# Residue replacements in a helical minibinder against RecX

## The site and the starting design

The target is RecX from Eubacteriales, a protein family best known for regulating the recombinase RecA. The chemical problem at this site is one of mixed surfaces. A small greasy patch formed by target residues L5, L8 and L44 lies among charged groups: D2 and R38 on one side, E52, E53 and R60 on the other. A binder has to bury the leucines and also answer acids and bases that lie close together.

Every structure and every outcome described here is a model's prediction, and none has been measured in an experiment.

Target sequence: MDAALGYLGYRARTVREVERYLDEKQYGEYEIMQVIDRLAELGLVNDTAFAEEFVASRLRTKPVSRRHLREQLYAHELPREVIDEALSTITDETERANALEVAKKYAEQFASLPREEREQRVTKRVLARGFSYETVKNAMAELSLTASAEDGDAEETEIW

Starting minibinder sequence: PTEEELIRRVRLRIGFDKLAHEFERRRAAGEDPRSPEVRALARELLEQGGDISLEEIIRMNEASHSPEELRAIRALLEEVARE

Backbone model:
Amino acid sequence: MDAALGYLGYRARTVREVERYLDEKQYGEYEIMQVIDRLAELGLVNDTAFAEEFVASRLRTKPVSRRHLREQLYAHELPREVIDEALSTITDETERANALEVAKKYAEQFASLPREEREQRVTKRVLARGFSYETVKNAMAELSLTASAEDGDAEETEIW
Amino acid sequence: PTEEELIRRVRLRIGFDKLAHEFERRRAAGEDPRSPEVRALARELLEQGGDISLEEIIRMNEASHSPEELRAIRALLEEVARE
Repeated sequence: MDAALGYLGYRARTVREVERYLDEKQYGEYEIMQVIDRLAELGLVNDTAFAEEFVASRLRTKPVSRRHLREQLYAHELPREVIDEALSTITDETERANALEVAKKYAEQFASLPREEREQRVTKRVLARGFSYETVKNAMAELSLTASAEDGDAEETEIW
Repeated sequence: PTEEELIRRVRLRIGFDKLAHEFERRRAAGEDPRSPEVRALARELLEQGGDISLEEIIRMNEASHSPEELRAIRALLEEVARE
């Protein structure tokens, strides 16, 4: 019990992460099961809450595709059903909006570059976040259409 | 450290994560991140802390939160503590 509580005190962990940690500490299988059951009753370990917070935090700070989120959640050894439920709120529309938001941020970072080079670098960075080629292509088209309309109006005004 | 002290520290980390999540969710949505609901979570966290200082609560959460996030949540907790 005390070893598990110390492990959980540092950061959120999945049930299997705690089980693995206790197995490495050479606790027996029955003892590990009893500890996990008690931790769950006390609300100190919860795979559903872990997955939901992981997704929300990742999308808020460093948006990646649903595919990359699934891979990252898998690395935490979560059950498939828990992963599927946590990702169920990410619709195709949300995925597209996230890709566009990432593209906008990189376009601002590369604003000093010639348009063609800027678009190439933005495309490469958004692809690296795990979005499909189709999703990135659509995000770049949307960004280009918005930028052309604004740039045209803004450039005319600023020149004058 | 007793088992009860260890459980309290885990609960403080969980409570801090929940507080930070709700604060940031509202801020990102363009809502008031210091809403009555978020302030209630802050009050609950302080009550759960008992004798554990605010500085220690912040230190416990440095590994999982950005300095900017920690600073914002610290300010909220200090404000609520004065109420």

The starting binder meets the target mostly through its long first helix. Binder L6, I7, V10 and I14 cover the leucine patch. Binder E3 forms a salt bridge with target R38 but also sits near the like-charged D2. Binder R13 hydrogen-bonds through its side chain to the backbone of target L8 and lies against R11 and A12. Further along, binder H21 hydrogen-bonds to target E53, and binder E24 lies against R60. Outside this helix, binder A63, in a loop, touches target Y10.

## E3K/I14Q

This design replaces an acid with a base at position 3 and a greasy residue with a polar one at position 14, both in helix 1. It is inferior by the score to the starting design, which remains the best design so far. E3 pairs with target R38; K3 loses that salt bridge and rests on target M1 instead. I14 covers target L44, whereas Q14 hydrogen-bonds through its side chain to the backbone of G43 and L44. Binder R11 also gains a hydrogen bond to the backbone of L42. The extra hydrogen bonds do not make up the difference, perhaps because a positive lysine cannot pair with a positive R38. The two replacements are not separated.

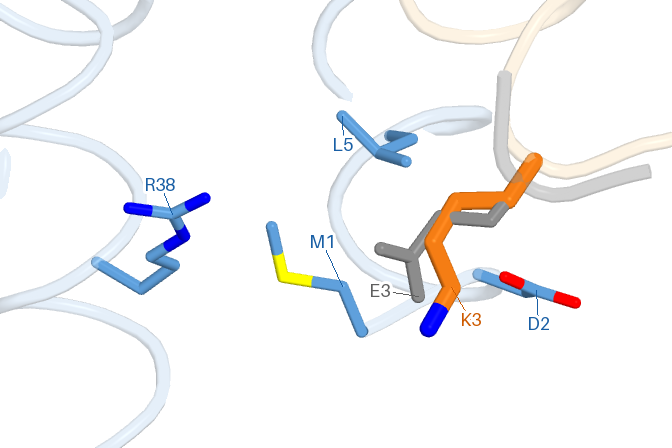
Close-up of E3K with target residues M1, D2, L5 and R38; the old side chain is gray, the new one orange and the target's residues blue. The close-ups each come from a single predicted structure, whose polar contacts are dashed; the text counts only contacts that most of the models share.

## L6H/I7M

Here two neighboring greasy residues of helix 1 change, L6 to histidine and I7 to methionine. The design is predicted to destabilize the complex by a large margin, and the starting design is kept. L6 covers target D2 and L5, and I7 covers L5 and L44. With both replaced, the model no longer settles on a reliable placement, so no new contacts can be read. A likely factor is that histidine is more polar than leucine and suits the greasy L5 less well, though the share of I7M is unknown.

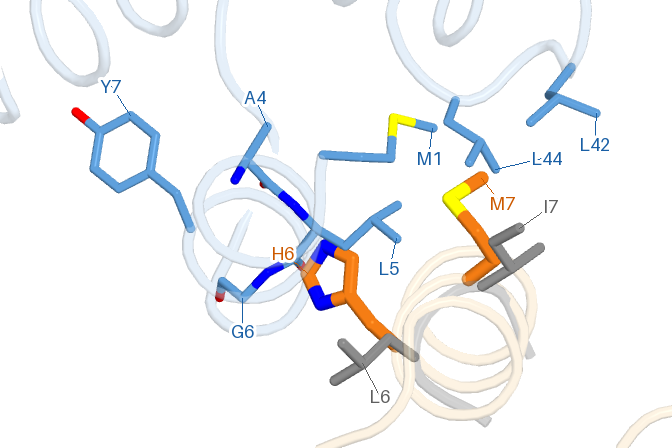
Close-up of L6H and I7M, laid onto the earlier design's pose, with target residues M1, A4, L5, G6, Y7, L42 and L44.

## R11P

Position 11, in helix 1, changes from arginine to proline. By the score this design is inferior, and the starting design still stands. R11 makes only marginal contact with target L42 and L44, and P11 makes no lasting contact at all. The larger effect is on the rest of the binder, which shifts on the target: L6 leaves D2 for L44, I7 leaves L5, and E3 moves onto L42. Proline fits poorly inside a helix, which may be why a residue with so little contact of its own matters.

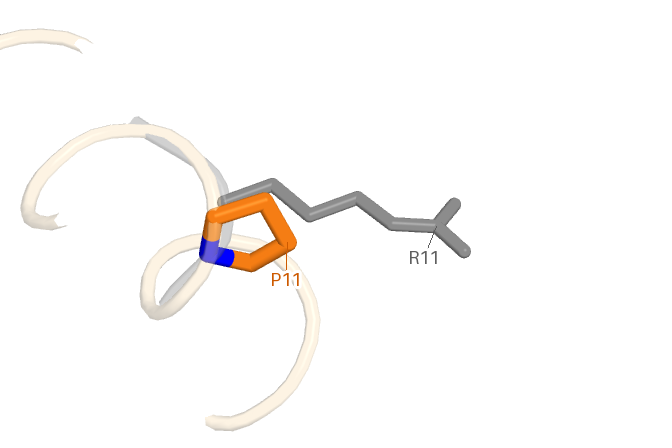
Close-up of R11P, with the old binder laid onto the new pose; no target residue is close enough to be drawn.

## R11E/I14L

Position 11 now becomes glutamate, and position 14 exchanges isoleucine for leucine. The pair is predicted to destabilize the complex, so the starting design is again retained. The contacts hardly move: E11 grazes target L44 much as R11 did, and L14 covers L44 just as I14 did. They do not explain the loss, and the two replacements cannot be told apart.

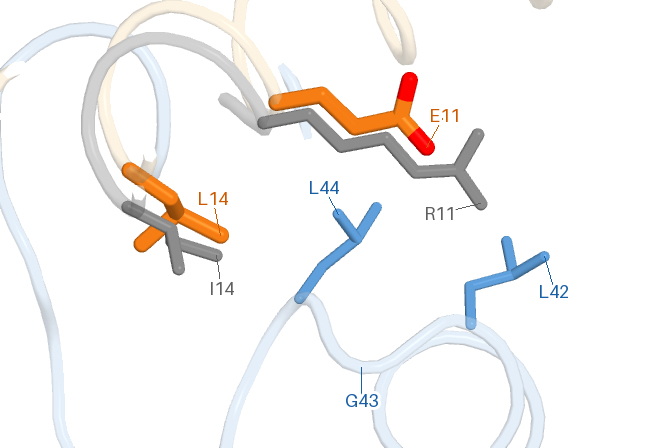
Close-up of R11E and I14L with target residues L42, G43 and L44.

## R13W

Arginine 13, in the middle of the helix 1 contact surface, is replaced by tryptophan. The result is far inferior by the score, and the starting design is kept. R13 hydrogen-bonds to the backbone of target L8 and lies against R11 and A12. W13 leaves the model without a dependable placement. Tryptophan is bulky and uncharged, so it probably cannot stand in for a slender, charged arginine here.

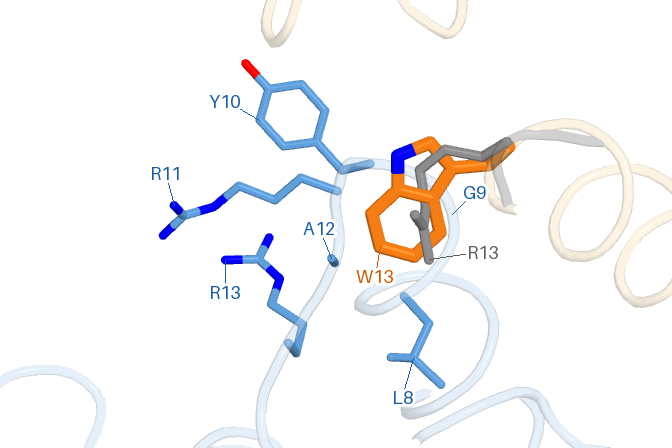
Close-up of R13W, laid onto the earlier design's pose, with target residues L8, G9, Y10, R11, A12 and R13.

## R13D

The same arginine is replaced by aspartate, which is short and negatively charged. This too is predicted to destabilize the complex strongly, leaving the starting design in place. Again the model finds no placement it trusts, so the fate of the hydrogen bond to target L8 cannot be read. Aspartate reverses the charge and is much shorter, and either change could plausibly cost the contacts that R13 makes.

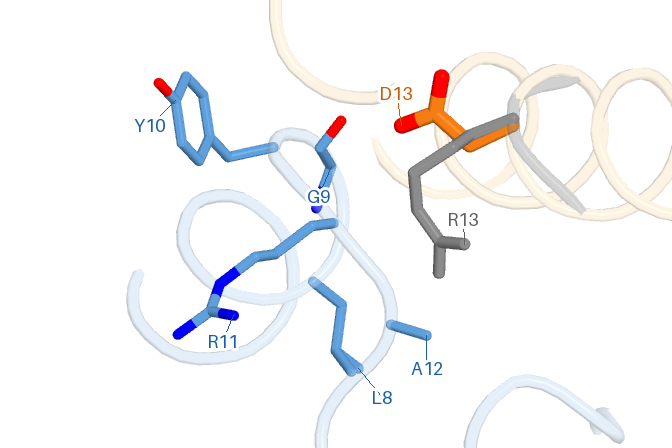
Close-up of R13D, laid onto the earlier design's pose, with target residues L8, G9, Y10, R11 and A12.

## I14V/K18R

This design trims isoleucine 14 to valine and exchanges one base for another at position 18, one helical turn further along. It is superior by the score and becomes the best design so far. V14 touches target G43 and L44 only lightly, less than I14 did. K18 has no lasting contact, while R18 forms salt bridges with target E52 and E53. Binder H21 moves its hydrogen bond from E53 to E52, and binder R11 now lies against L44. The new charge pairing is the likelier source of the gain, but the pair is not separated.

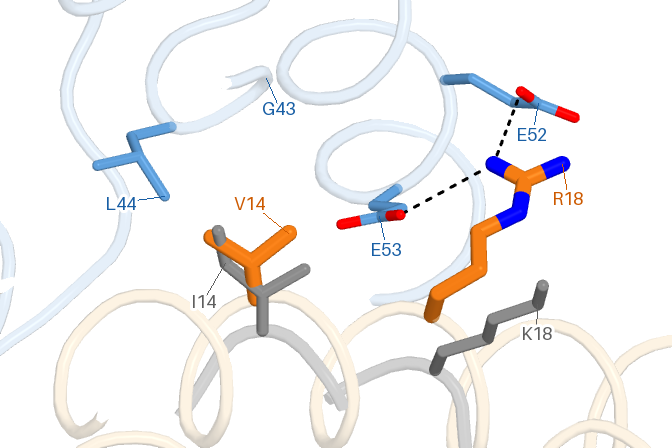
Close-up of I14V and K18R with target residues G43, L44, E52 and E53.

## L6M/R18E

Leucine 6 becomes methionine, and the arginine at position 18 becomes glutamate. The design is far inferior by the score, and the I14V/K18R design stays the best so far. M6 keeps the contacts of L6 with target D2 and L5. E18 loses both salt bridges and touches nothing, and H21 returns from E52 to E53. The contacts therefore point toward position 18, where an acid would face two target acids, although L6M may contribute.

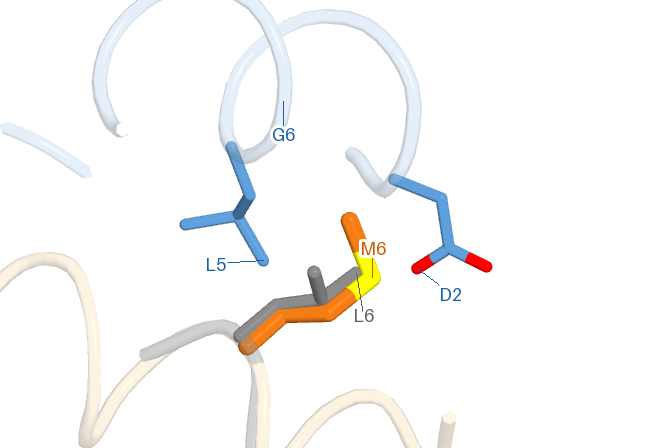
Close-up of L6M with target residues D2, L5 and G6.

## N61G

Asparagine 61, in helix 3, is replaced by glycine, which has no side chain. This design is predicted to stabilize the complex relative to the best so far, and it takes that place. Neither N61 nor G61 touches the target. The one recorded gain is distant: binder R13 adds a side-chain hydrogen bond to the backbone of target R11. How position 61 would bring that about is not evident from the contacts.

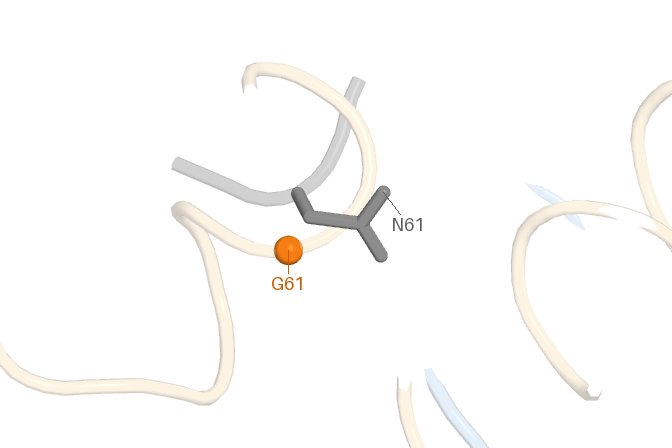
Close-up of N61G; no target residue is close enough to be drawn.

## R11Y/R13M

Two arginines of helix 1 are replaced together, R11 by tyrosine and R13 by methionine. The complex is predicted to be strongly destabilized, and the N61G design is kept. R11 is a marginal contact near target L42 and L44; R13 hydrogen-bonds to the backbone of L8 and R11. No trustworthy placement remains after the change. Methionine has no charge and is a poor hydrogen-bonding partner, which probably matters, but the effect of R11Y is not isolated.

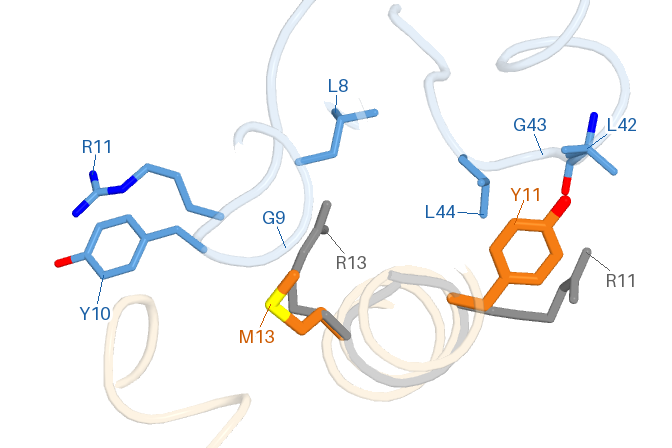
Close-up of R11Y and R13M, laid onto the earlier design's pose, with target residues L8, G9, Y10, R11, L42, G43 and L44.

## A28D

Alanine 28, toward the far end of helix 1, becomes aspartate. The design is level with the best so far by the score and does not replace it. A28 has no lasting contact, and D28 only grazes target R60. Opposite charges might be expected to attract, but no salt bridge forms, which agrees with the lack of change.

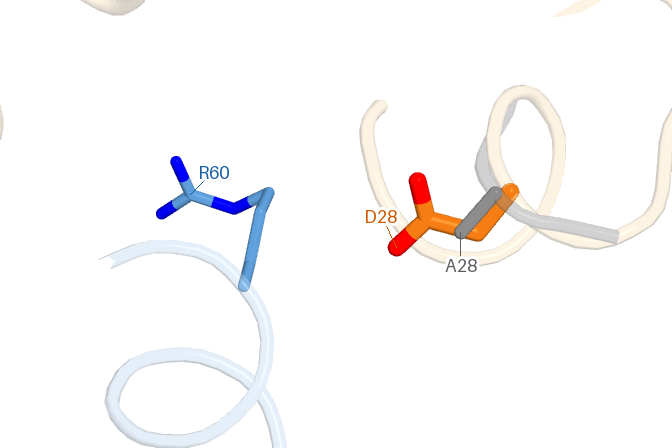
Close-up of A28D with target residue R60.

## R13H/D17A

Arginine 13 becomes histidine, and aspartate 17, which sits near the like-charged target E53, becomes alanine. By the score the pair is far inferior, and the best design so far is unchanged. Removing the acid at 17 should ease a repulsion, yet the model loses its reliable placement altogether. Histidine is shorter than arginine and usually carries less positive charge, so it may not replace R13. The contribution of D17A remains unknown.

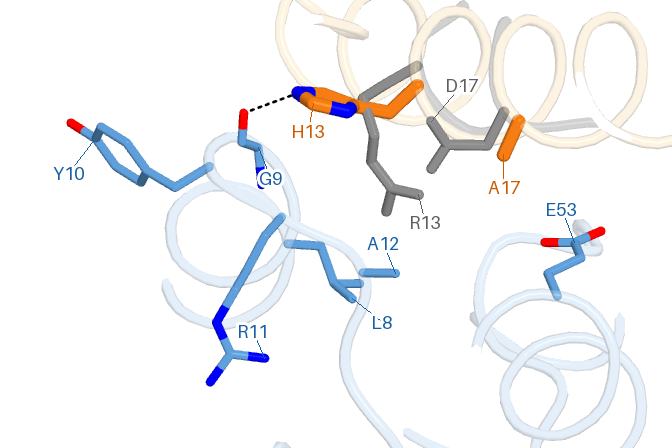
Close-up of R13H and D17A with target residues L8, G9, Y10, R11, A12 and E53.

## E24L/I73M

Glutamate 24, in helix 1, becomes leucine, and isoleucine 73, in helix 4, becomes methionine. The pair is superior by the score and becomes the best design so far. Both E24 and L24 lie against target R60, while position 73 touches the target neither before nor after. Leucine may suit the carbon chain of R60, but the contact lists show no clear gain, and the two replacements are not separated.

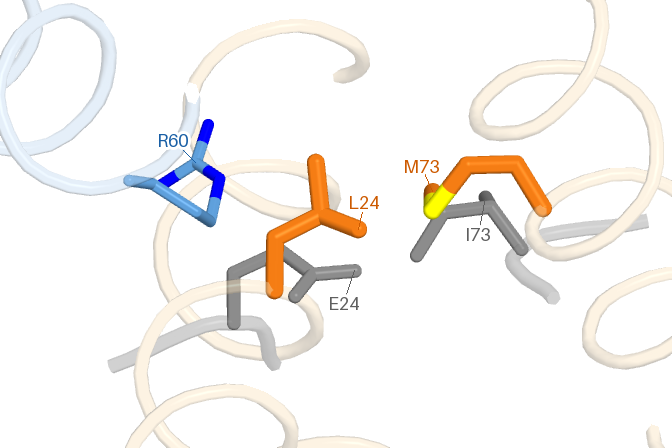
Close-up of E24L and I73M with target residue R60.

## V10Q

Valine 10, at the center of the greasy patch, becomes glutamine. The complex is predicted to be strongly destabilized, so the E24L/I73M design is retained. V10 covers target L5, L8 and L44; Q10 keeps L8 and L44 but loses L5. Nearby, L6 leaves D2, I7 leaves L44 and R13 leaves A12, while V14 gains L44. A polar side chain among leucines is a reasonable explanation.

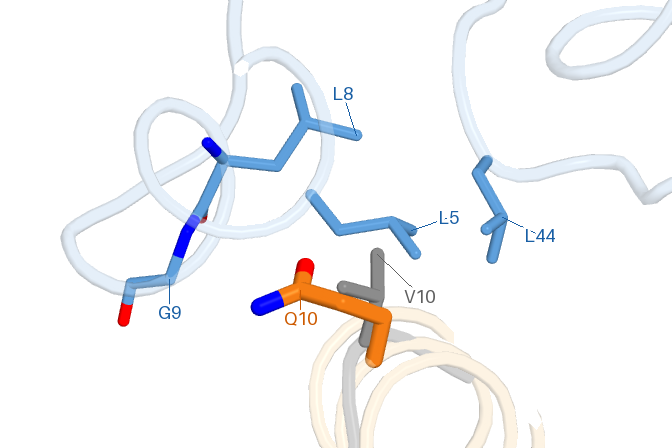
Close-up of V10Q with target residues L5, L8, G9 and L44.

## V10G/L24I

Valine 10 becomes glycine, and leucine 24 becomes isoleucine. This design is far inferior by the score, and the best design so far stays as it was. G10 merely grazes target L44 and loses L5 and L8. I24 lies against R60 as L24 did, though A28 loses its contact there. The missing side chain at position 10 probably leaves the leucines poorly covered, while any cost of L24I is not isolated.

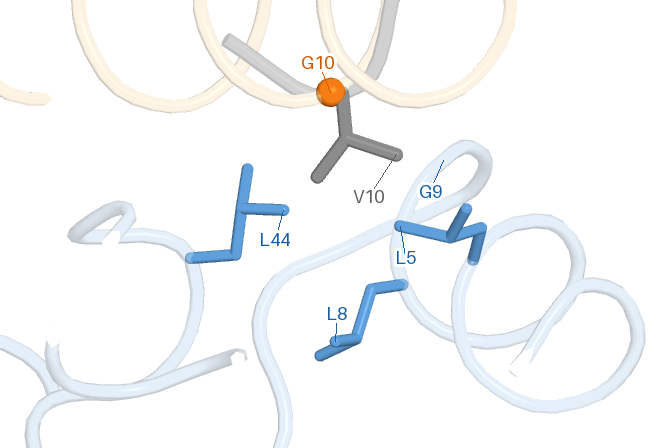
Close-up of V10G with target residues L5, L8, G9 and L44.

## The final design

The overall best is the design carrying I14V, K18R, N61G, E24L and I73M, which is far superior to the starting design by the score.

Final minibinder sequence: PTEEELIRRVRLRVGFDRLAHEFLRRRAAGEDPRSPEVRALARELLEQGGDISLEEIIRMGEASHSPEELRAMRALLEEVARE

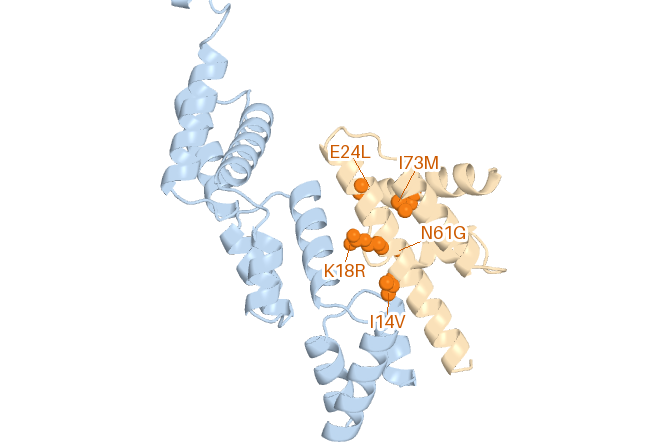
The whole final complex, with the target in pale blue, the binder in pale orange and the side chains that differ from the start as orange spheres.

## What this target wants from a binder

The predictions favor a helix with a greasy face on target L5, L8 and L44. Binder V10 is central to it: both glutamine, tested alone, and glycine, tested alongside L24I, are far inferior. L6 and I7 belong to the same face and are best left greasy, although their replacements were tested only in combinations. At position 14, valine appears in a superior pair and glutamine and leucine in inferior ones, so the preference there is tentative.

Arginine at position 13 is the firmest requirement. Tryptophan and aspartate each fail badly alone, and methionine and histidine fail in pairs. Position 18 appears to want a positive charge facing target E52 and E53, with arginine favored and glutamate best avoided, again judged from pairs. Glutamate at position 3 pairs with R38, and the one design that reverses its charge is inferior. Leucine at position 24 is compatible with R60, but its own benefit is unproven. Proline at position 11 is best avoided. N61G is a reminder that a replacement away from the interface can be predicted to help for reasons the contacts do not reveal.